User: The target is the flagellar protein FliL from Desulfovibrionaceae.

Target sequence: MRRVALPLLAVFWLACWGLAGQALAQGEPVARGGVVTYPSFEVNVDDNGGLGRLRLGFEVLFTDELGAKAAATLQVRESILLFLRGKTAAELLAPKGRDRLRAELLAHINTAIGSPKAVKLFYLDYIVVKGTP

Starting minibinder: MEEEIRELERLFRENPSLREQFLRNLREWRARRAAGADTVKMPIDLPLADGSGATRPYEVLALGVDSLEAFIRLFLEVIRAIREAQ

Predicted complex (target, then binder):
Amino acid sequence: MRRVALPLLAVFWLACWGLAGQALAQGEPVARGGVVTYPSFEVNVDDNGGLGRLRLGFEVLFTDELGAKAAATLQVRESILLFLRGKTAAELLAPKGRDRLRAELLAHINTAIGSPKAVKLFYLDYIVVKGTP
Amino acid sequence: MEEEIRELERLFRENPSLREQFLRNLREWRARRAAGADTVKMPIDLPLADGSGATRPYEVLALGVDSLEAFIRLFLEVIRAIREAQ
């Protein structure tokens, strides 16, 4: 954990963008049975010139293992990342923001895999920071 | 945890107003937990980096904060994130 963050055959040159690449590759979603775990996303979101930051990790329950395996890919993770970049901190702070986000993420994942097999989403990590302009 | 406490003490020395804000937010977090809430809502006023003495308000919402240790880590992580954005 301390210095183990650089155990891979990484050259020091990778410190700027290689670590981000390694984190993305090591952040691959994991399917166990009908459940996929998505490692936390760290996203800066637009907030009308102010700070908007989201840290979000979650698990998704699928109707079967085939749905879970279809969703447990870096391609689906990247599509979720792009979706999250379109959110605002203000909407996530709203009273129903987390419930709305949960529904939107399920719909997004079902669209990405081409079938309505994602049925429940459980937040594991959820931090929103918003600065006012 | 000892490292986090040292960082917190350093932060309070550099920014005395944050000590009072931390204690206020800690009290509110405890009250909300006792009432059954599963969220942390934490307003923070942080001085701008430009030396003007002005502060900027921030709002924090988090889930899964179930211990004092987790609350301290959240507070420090949020301050770090705000400073990196400036």
């Amino acid at each position: 954990m301390r210095r183990v963050a650089l155990p891979l055959l990484a050259v020091f040159w990778l410190a700027c963008w290689g670590l981000a690449g390694q984190a993305l590759a090591q952040g691959e979603p994991v399917a166990r049975g009908g459940v996929v775990t998505y490692p936390s996303f760290e996203v800066n979101v637009d907030d009308n010139g102010g700070l908007g930051r989201l840290r979000l990790g979650f698990e998704v329950l699928f109707t079967d293992e085939l749905g879970a395996k279809a969703a447990a890919t870096l391609q689906v993770r990247e599509s979720i990342l792009l979706f999250l970049r379109g959110k605002t901190a203000a909407e996530l702070l709203a009273p129903k923001g987390r419930d709305r986000l949960r529904a939107e993420l399920l719909a997004h994942i079902n669209t990405a895999i081409g079938s309505p097999k994602a049925v429940k989403l459980f937040y594991l990590d959820y931090i929103v920071v918003k600065g006012t302009p | 945890m000892e490292e986090e406490i040292r960082e917190l003490e350093r932060l309070f020395r550099e920014n005395p107003s944050l000590r009072e804000q931390f204690l206020r937010n800690l009290r509110e977090w405890r009250a909300r937990r006792a009432a059954g809430a599963d969220t942390v809502k934490m307003p923070i006023d942080l001085p701008l980096a430009d030396g003007s003495g002005a502060t900027r308000p921030y709002e924090v919402l988090a889930l899964g904060v179930d211990s004092l240790e987790a609350f301290i880590r959240l507070f420090l992580e949020v301050i770090r994130a705000i400073r990196e954005a400036q």

Advisor: Every structure and binding effect here is a presumably reasonable guess from a prediction model, not a measurement.

User: The first candidate is A62S+L63V+A81R+A85G. On the binder's second strand, Ala62 contacts target Ile127, and Leu63 target Arg98, Tyr123 and Tyr126. On its third helix, Ala81 grazes target Arg53 and Ala85 meets target Leu51. Do these swaps gain affinity?

Advisor: No, predicted affinity falls sharply. Ser62 adds a hydrogen bond and Arg81 a salt bridge, but Val63 loses target Tyr123, Gly85 loses target Leu51, and Arg81 nears positive target Arg55. These costs probably dominate.

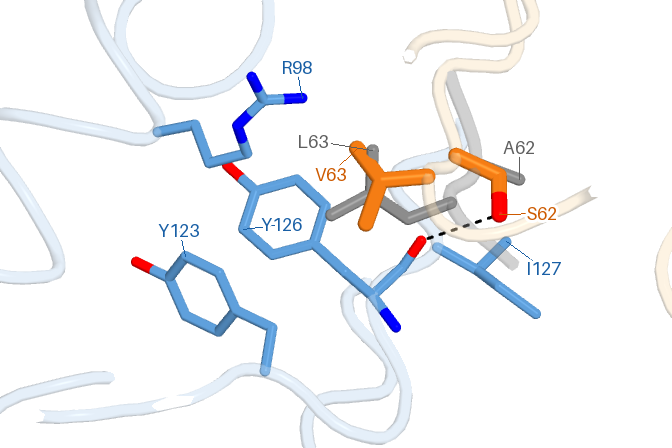
L63V and A62S beside target Arg98, Tyr123, Tyr126 and Ile127, with old side chains gray, new ones orange and target residues blue. Throughout, dashed lines are the polar contacts of just the one model drawn; the text goes by what most predictions agree on, which may be fewer bonds.

User: L63W+L74V changes Leu63 and helical Leu74, which rests on target Ile127. Which way does affinity shift?

Advisor: Downward, in the prediction. Trp63 adds target Leu124 and Val74 still reaches Ile127, while binder Glu59 leaves target Leu93. The bulky ring may nudge the strand.

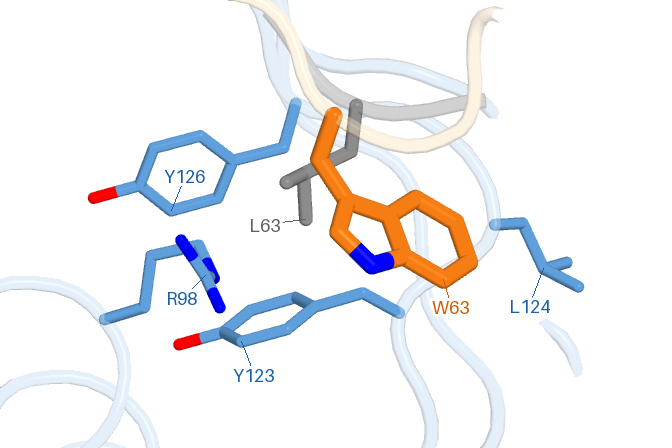
L63W with target Arg98, Tyr123, Leu124 and Tyr126.

User: I44L+A81F alters Ile44, on the first strand without steady target contact, and Ala81, skimming target Arg53. Will the target be bound less tightly?

Advisor: No, it is predicted to be bound more tightly, and this becomes the baseline. Leu44 stays off the target, while Phe81 lies against target Glu42, Arg53, Arg55 and Ile127. The ring plausibly fills space that alanine leaves empty, though neither swap is tested alone.

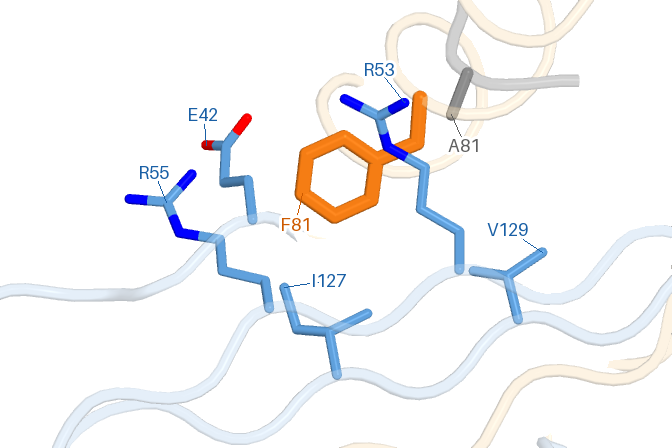
A81F with target Glu42, Arg53, Arg55, Ile127 and Val129.

User: Is the binder improved by L61I+L63I? Strand residue Leu61 touches target Leu93, and Leu63 the target's Arg98 and two tyrosines.

Advisor: It appears not; predicted binding worsens. Both isoleucines keep those partners and their backbone hydrogen bonds, so the contacts don't explain it.

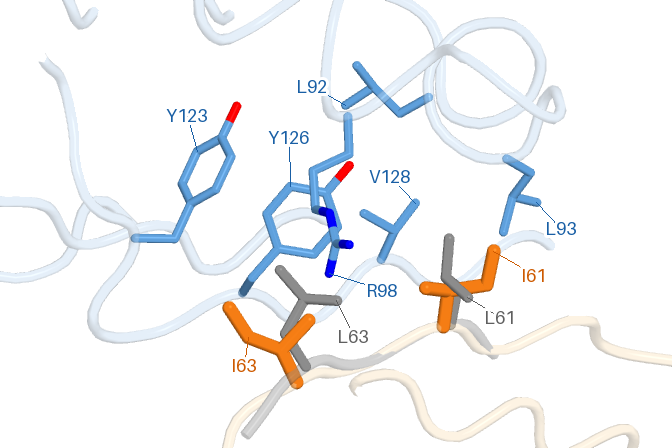
L63I and L61I with target Leu92, Leu93, Arg98, Tyr123, Tyr126 and Val128.

User: Y58F+E59R+V60M+L61P rewrites a strand segment. Tyr58 touches target Leu51 and Gly131, Val60 touches target Val129, and the Glu59 and Leu61 backbones bond to target Lys130 and Val128. Is this a gain in affinity?

Advisor: No, a large loss is predicted, with no reliable binding arrangement. Proline lacks an amide hydrogen and may disrupt the strand pairing.

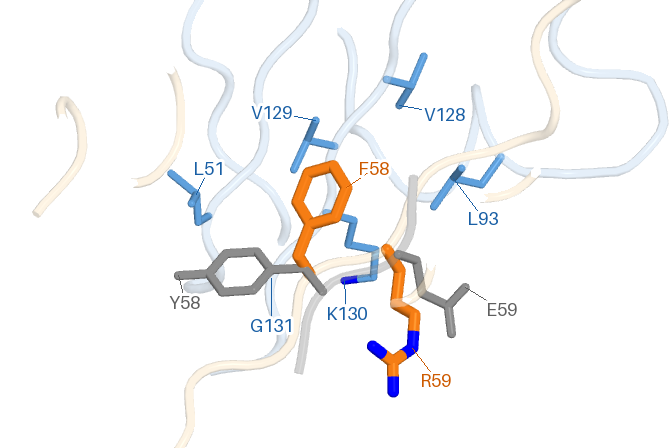
E59R and Y58F, laid onto the baseline's pose, with target Leu51, Leu93 and Val128 through Gly131.

User: Predict the direction for P57E+Y58K+V78A+F81W. Pro57 pairs with target Thr132, Tyr58 covers target Leu51, helical Val78 meets target Val129, and Phe81 spans target Arg53 to Ile127.

Advisor: Steeply downward; affinity likely drops, and the binder's placement becomes uncertain. Lys58 and Ala78 may strip away hydrophobic cover, but no single swap can be blamed.

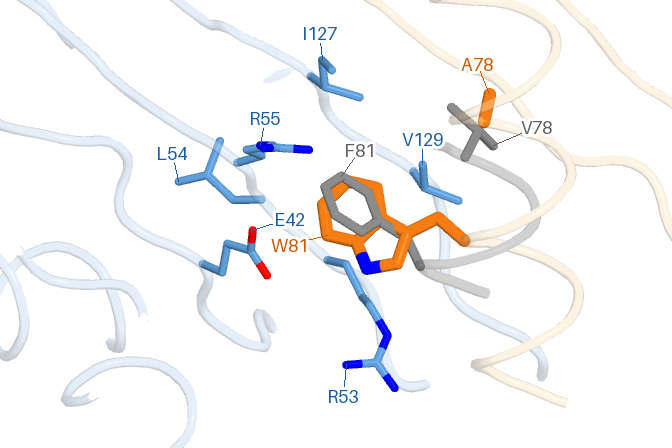
F81W and V78A with target Glu42, Arg53, Leu54, Arg55, Ile127 and Val129.

User: In R56L+V60L+L74F+V78T, strand residue Arg56 brushes target Thr132, Val60 and Val78 contact target Val129, and Leu74 target Ile127. Does binding loosen?

Advisor: Yes, greatly, by prediction. Leu60 and Phe74 keep their partners, but Leu56 drifts off, Thr78 hardly reaches the target, and binder Ala62 loses Ile127. Larger neighbours and a polar threonine probably fit this hydrophobic patch poorly.

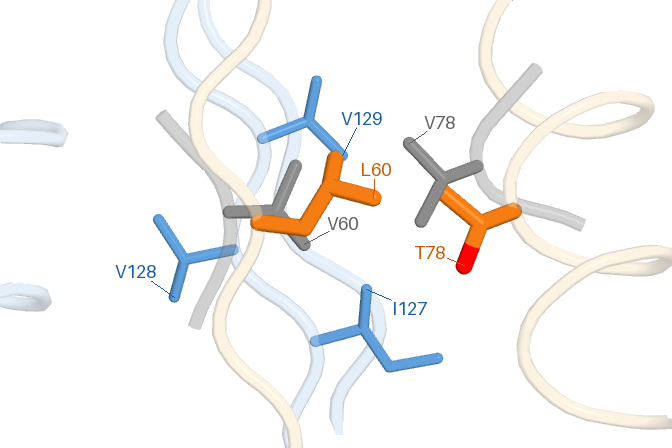
V60L and V78T with target Ile127, Val128 and Val129.

User: Does T39F+P43V+L63A+F81E improve the binder? Loop residue Thr39 grazes target Arg98, Pro43 has no steady contact, and Leu63 and Phe81 each touch several target side chains.

Advisor: It appears not; modelled binding is much worse. Ala63 keeps only its backbone bond. Glu81 pairs with target Arg53 but nears negative target Glu42. One salt bridge seemingly cannot replace two hydrophobic anchors.

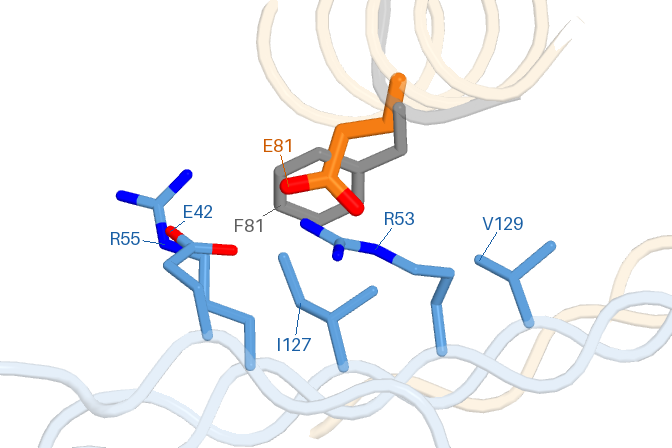
F81E with target Glu42, Arg53, Arg55, Ile127 and Val129.

User: L63D+E77D+F81L+I82L changes both anchors, plus helical Glu77, salt-bridged to target Arg55, and Ile82, against target Val129. Does it gain affinity?

Advisor: No, predicted affinity drops heavily. Asp77 and Leu82 keep their partners. Asp63 forms a salt bridge with target Arg98 but loses Tyr123, and Leu81 retains only target Arg53. Reduced packing is again the likely cost.

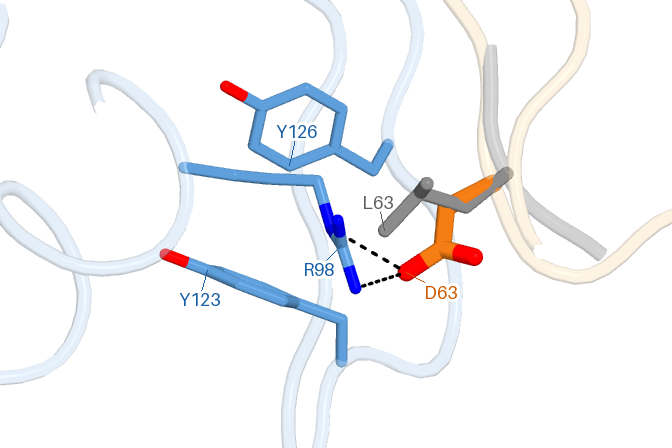
L63D with target Arg98, Tyr123 and Tyr126.

User: Where does L61W+A85Y shift affinity? Leu61 lies on target Leu93, and Ala85 on target Leu51.

Advisor: Far downward, as computed. Trp61 adds no partner, Tyr85 scarcely meets Leu51, and binder Glu84 loses a salt bridge to target Arg53. The helix end may lack room for a ring.

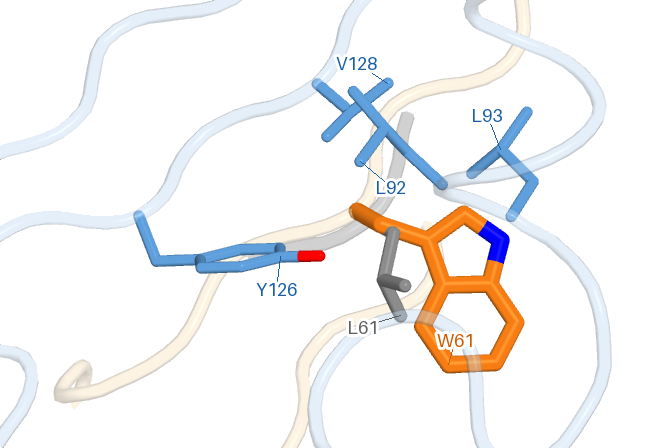
L61W with target Leu92, Leu93, Tyr126 and Val128.

User: V60Y+F81Q replaces Val60, on target Val129, and Phe81, across the target's Arg53, Arg55 and Ile127. Is the target held less tightly?

Advisor: Yes, much less tightly in the model. Tyr60 still meets Val129, but Gln81 only skims the surface. A flexible polar chain probably cannot match the flat ring.

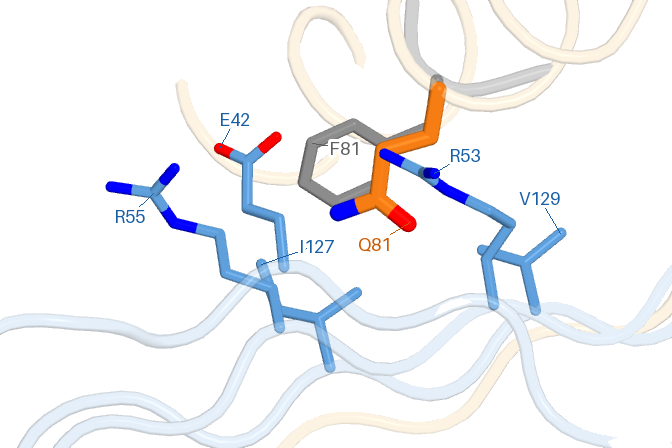
F81Q with target Glu42, Arg53, Arg55, Ile127 and Val129.

User: Is V60P+L63F an improvement? Val60 sits mid-strand against target Val129, and Leu63 by the target's tyrosines.

Advisor: It appears not; predicted binding is far worse, and no trustworthy complex emerges. Proline may distort the strand, so Phe63 is hard to judge.

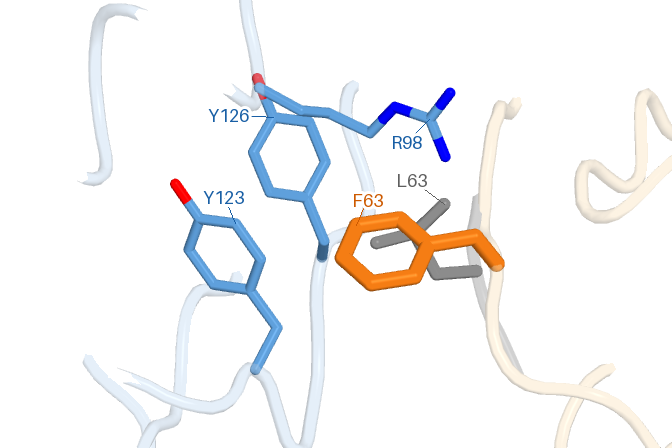
L63F with target Arg98, Tyr123 and Tyr126.

User: Does R56M+E59R+V60A+L63I raise affinity? Arg56 brushes target Thr132, Glu59 pairs with target Lys130, Val60 touches target Val129, and Leu63 target Arg98 and both tyrosines.

Advisor: No, it lowers predicted affinity. Met56 gains packing on target Gly131 and Thr132, and Ile63 keeps its partners. However, Ala60 hardly reaches Val129 and Arg59 puts positive charge beside Lys130, both plausible penalties.

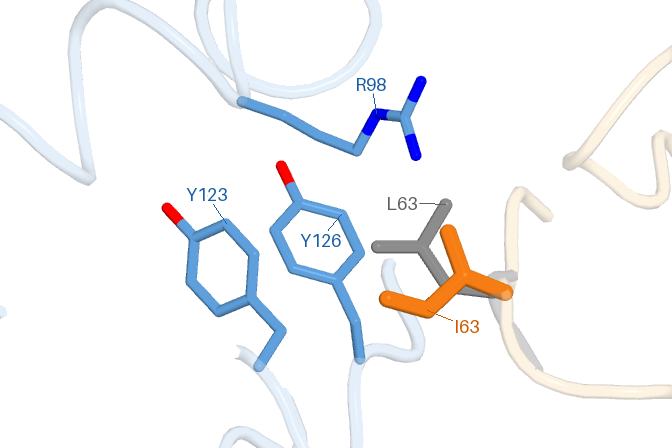
L63I with target Arg98, Tyr123 and Tyr126.

User: Predict the shift for D38E+P57S. Loop residue Asp38 forms a salt bridge with target Arg98, and Pro57 touches and backbone-bonds to target Thr132.

Advisor: Neither direction; affinity is likely about unchanged, so the baseline stays. Glu38 keeps the bridge and Ser57 the backbone bond, which may matter more than proline's lost packing.

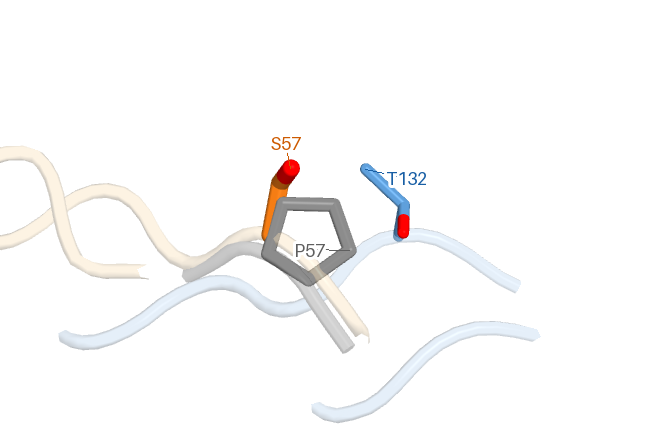
P57S with target Thr132.

User: Will R56P+E59Q weaken binding? Arg56 lightly touches target Thr132, and Glu59 backbone-bonds to target Lys130.

Advisor: Yes, a large weakening is predicted. Pro56 rests on Thr132 and Gln59 keeps the bond, yet binder Tyr58, Phe81 and Ile82 lose target Leu51, Arg55 and Val129 respectively. Proline may reshape the strand, and losing the negative charge near Lys130 could contribute.

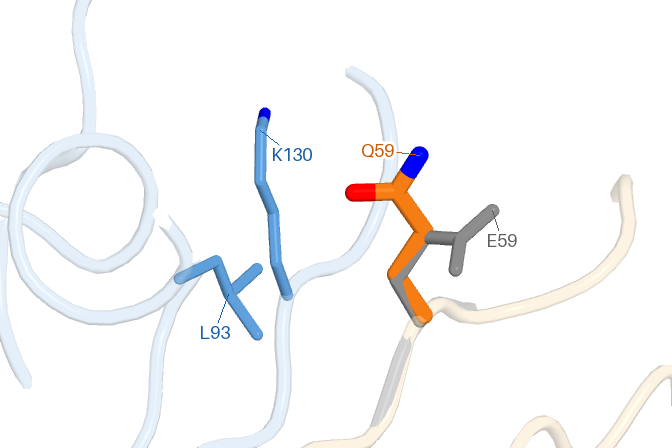
E59Q with target Leu93 and Lys130.

User: Is the binder better with A62V+F81N? Both Ala62 and Phe81 contact target Ile127, and the ring also covers target Arg53 and Arg55.

Advisor: Apparently not; computed binding worsens greatly. Val62 still meets Ile127, but Asn81 makes no steady contact, probably being too short and polar.

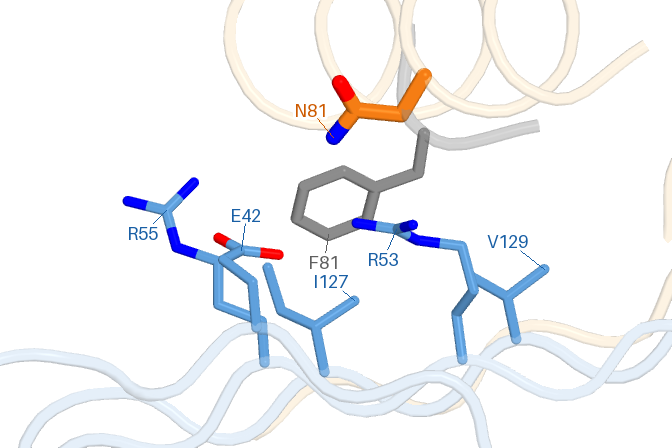
F81N with target Glu42, Arg53, Arg55, Ile127 and Val129.

User: In T39S+L46I+L61E+D66E, Thr39 grazes target Arg98, Leu61 touches target Leu93, and strand Leu46 and loop Asp66 have no steady contact. Is affinity gained?

Advisor: Yes, predicted affinity improves, making this the baseline. Glu61 trades Leu93 packing for a salt bridge with target Arg98 while keeping its backbone bond. Binder Phe81 gains target Leu51 and leaves Arg55. The other new side chains add no contacts, so the bridge is a plausible cause, though not isolated.

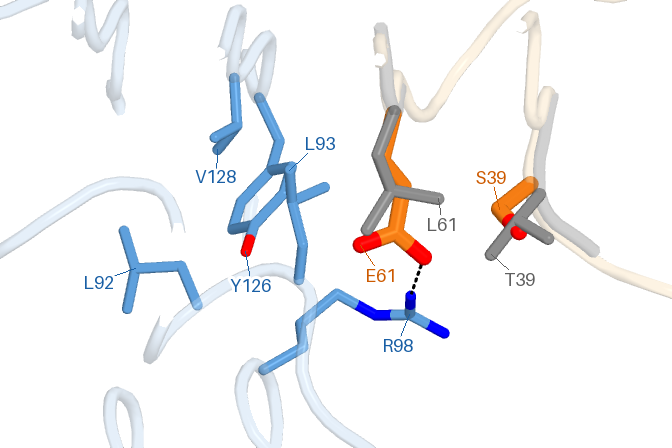
L61E and T39S with target Leu92, Leu93, Arg98, Tyr126 and Val128.

User: Which way does Y58W+E59I+E77D+A85V move affinity? Tyr58 and Ala85 share target Leu51, Glu59 pairs with target Lys130, and Glu77 bridges to target Arg55.

Advisor: Sharply downward, by prediction, with no dependable pose. Two larger side chains may crowd Leu51, but the cause is uncertain.

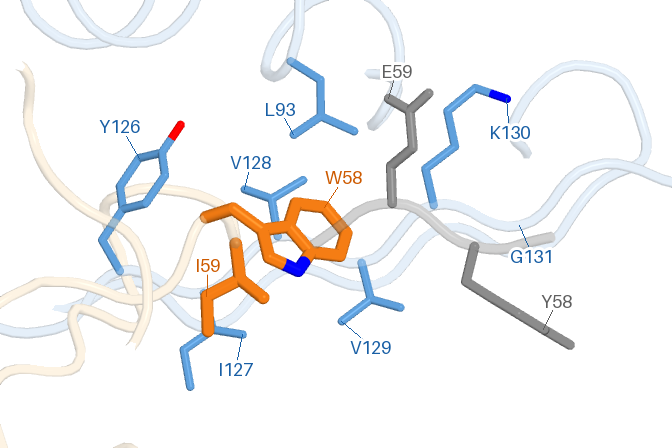
Y58W and E59I, laid onto the baseline's pose, with target Leu93 and Tyr126 through Gly131.

User: Which design is best overall, and what does this target want?

Advisor: The best predicted binder carries I44L+A81F and T39S+L46I+L61E+D66E: MEEEIRELERLFRENPSLREQFLRNLREWRARRAAGADSVKMPLDIPLADGSGATRPYEVEALGVESLEAFIRLFLEVIRFIREAQ

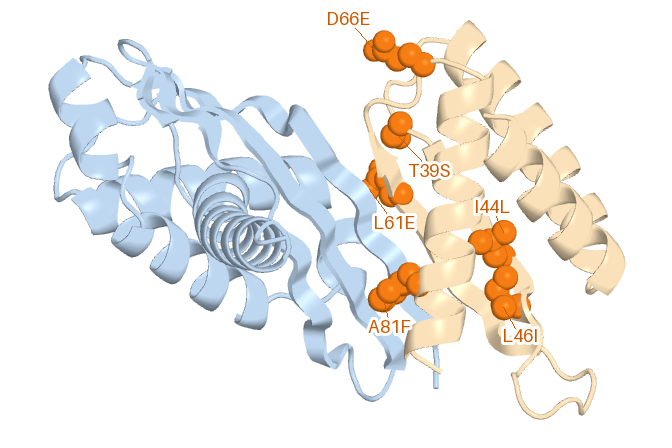
The final complex, with the target pale blue, the binder pale orange and side chains changed from the start as orange spheres.

The predictions favor a binder strand whose residues 57, 59, 61 and 63 form backbone bonds with target Thr132, Lys130, Val128 and Tyr126. Its side chains suit their neighbours: aromatic Tyr58 at target Leu51, compact Val60 and Ala62 at target Val129 and Ile127, and Leu63 against target Arg98, Tyr123 and Tyr126.

On the binder's helix, they favor hydrophobic Leu74, Val78 and Ile82 over target Ile127 and Val129, a phenylalanine ring at 81, and small Ala85 at target Leu51. Acidic binder residues 38 and 61 complement target Arg98, and Glu77 complements target Arg55.

Although swaps are only compared in groups, the predictions argue against new prolines in the pairing strand, polar or smaller residues at 63 and 81, positive charge at 59, and extra bulk at 60 or 85.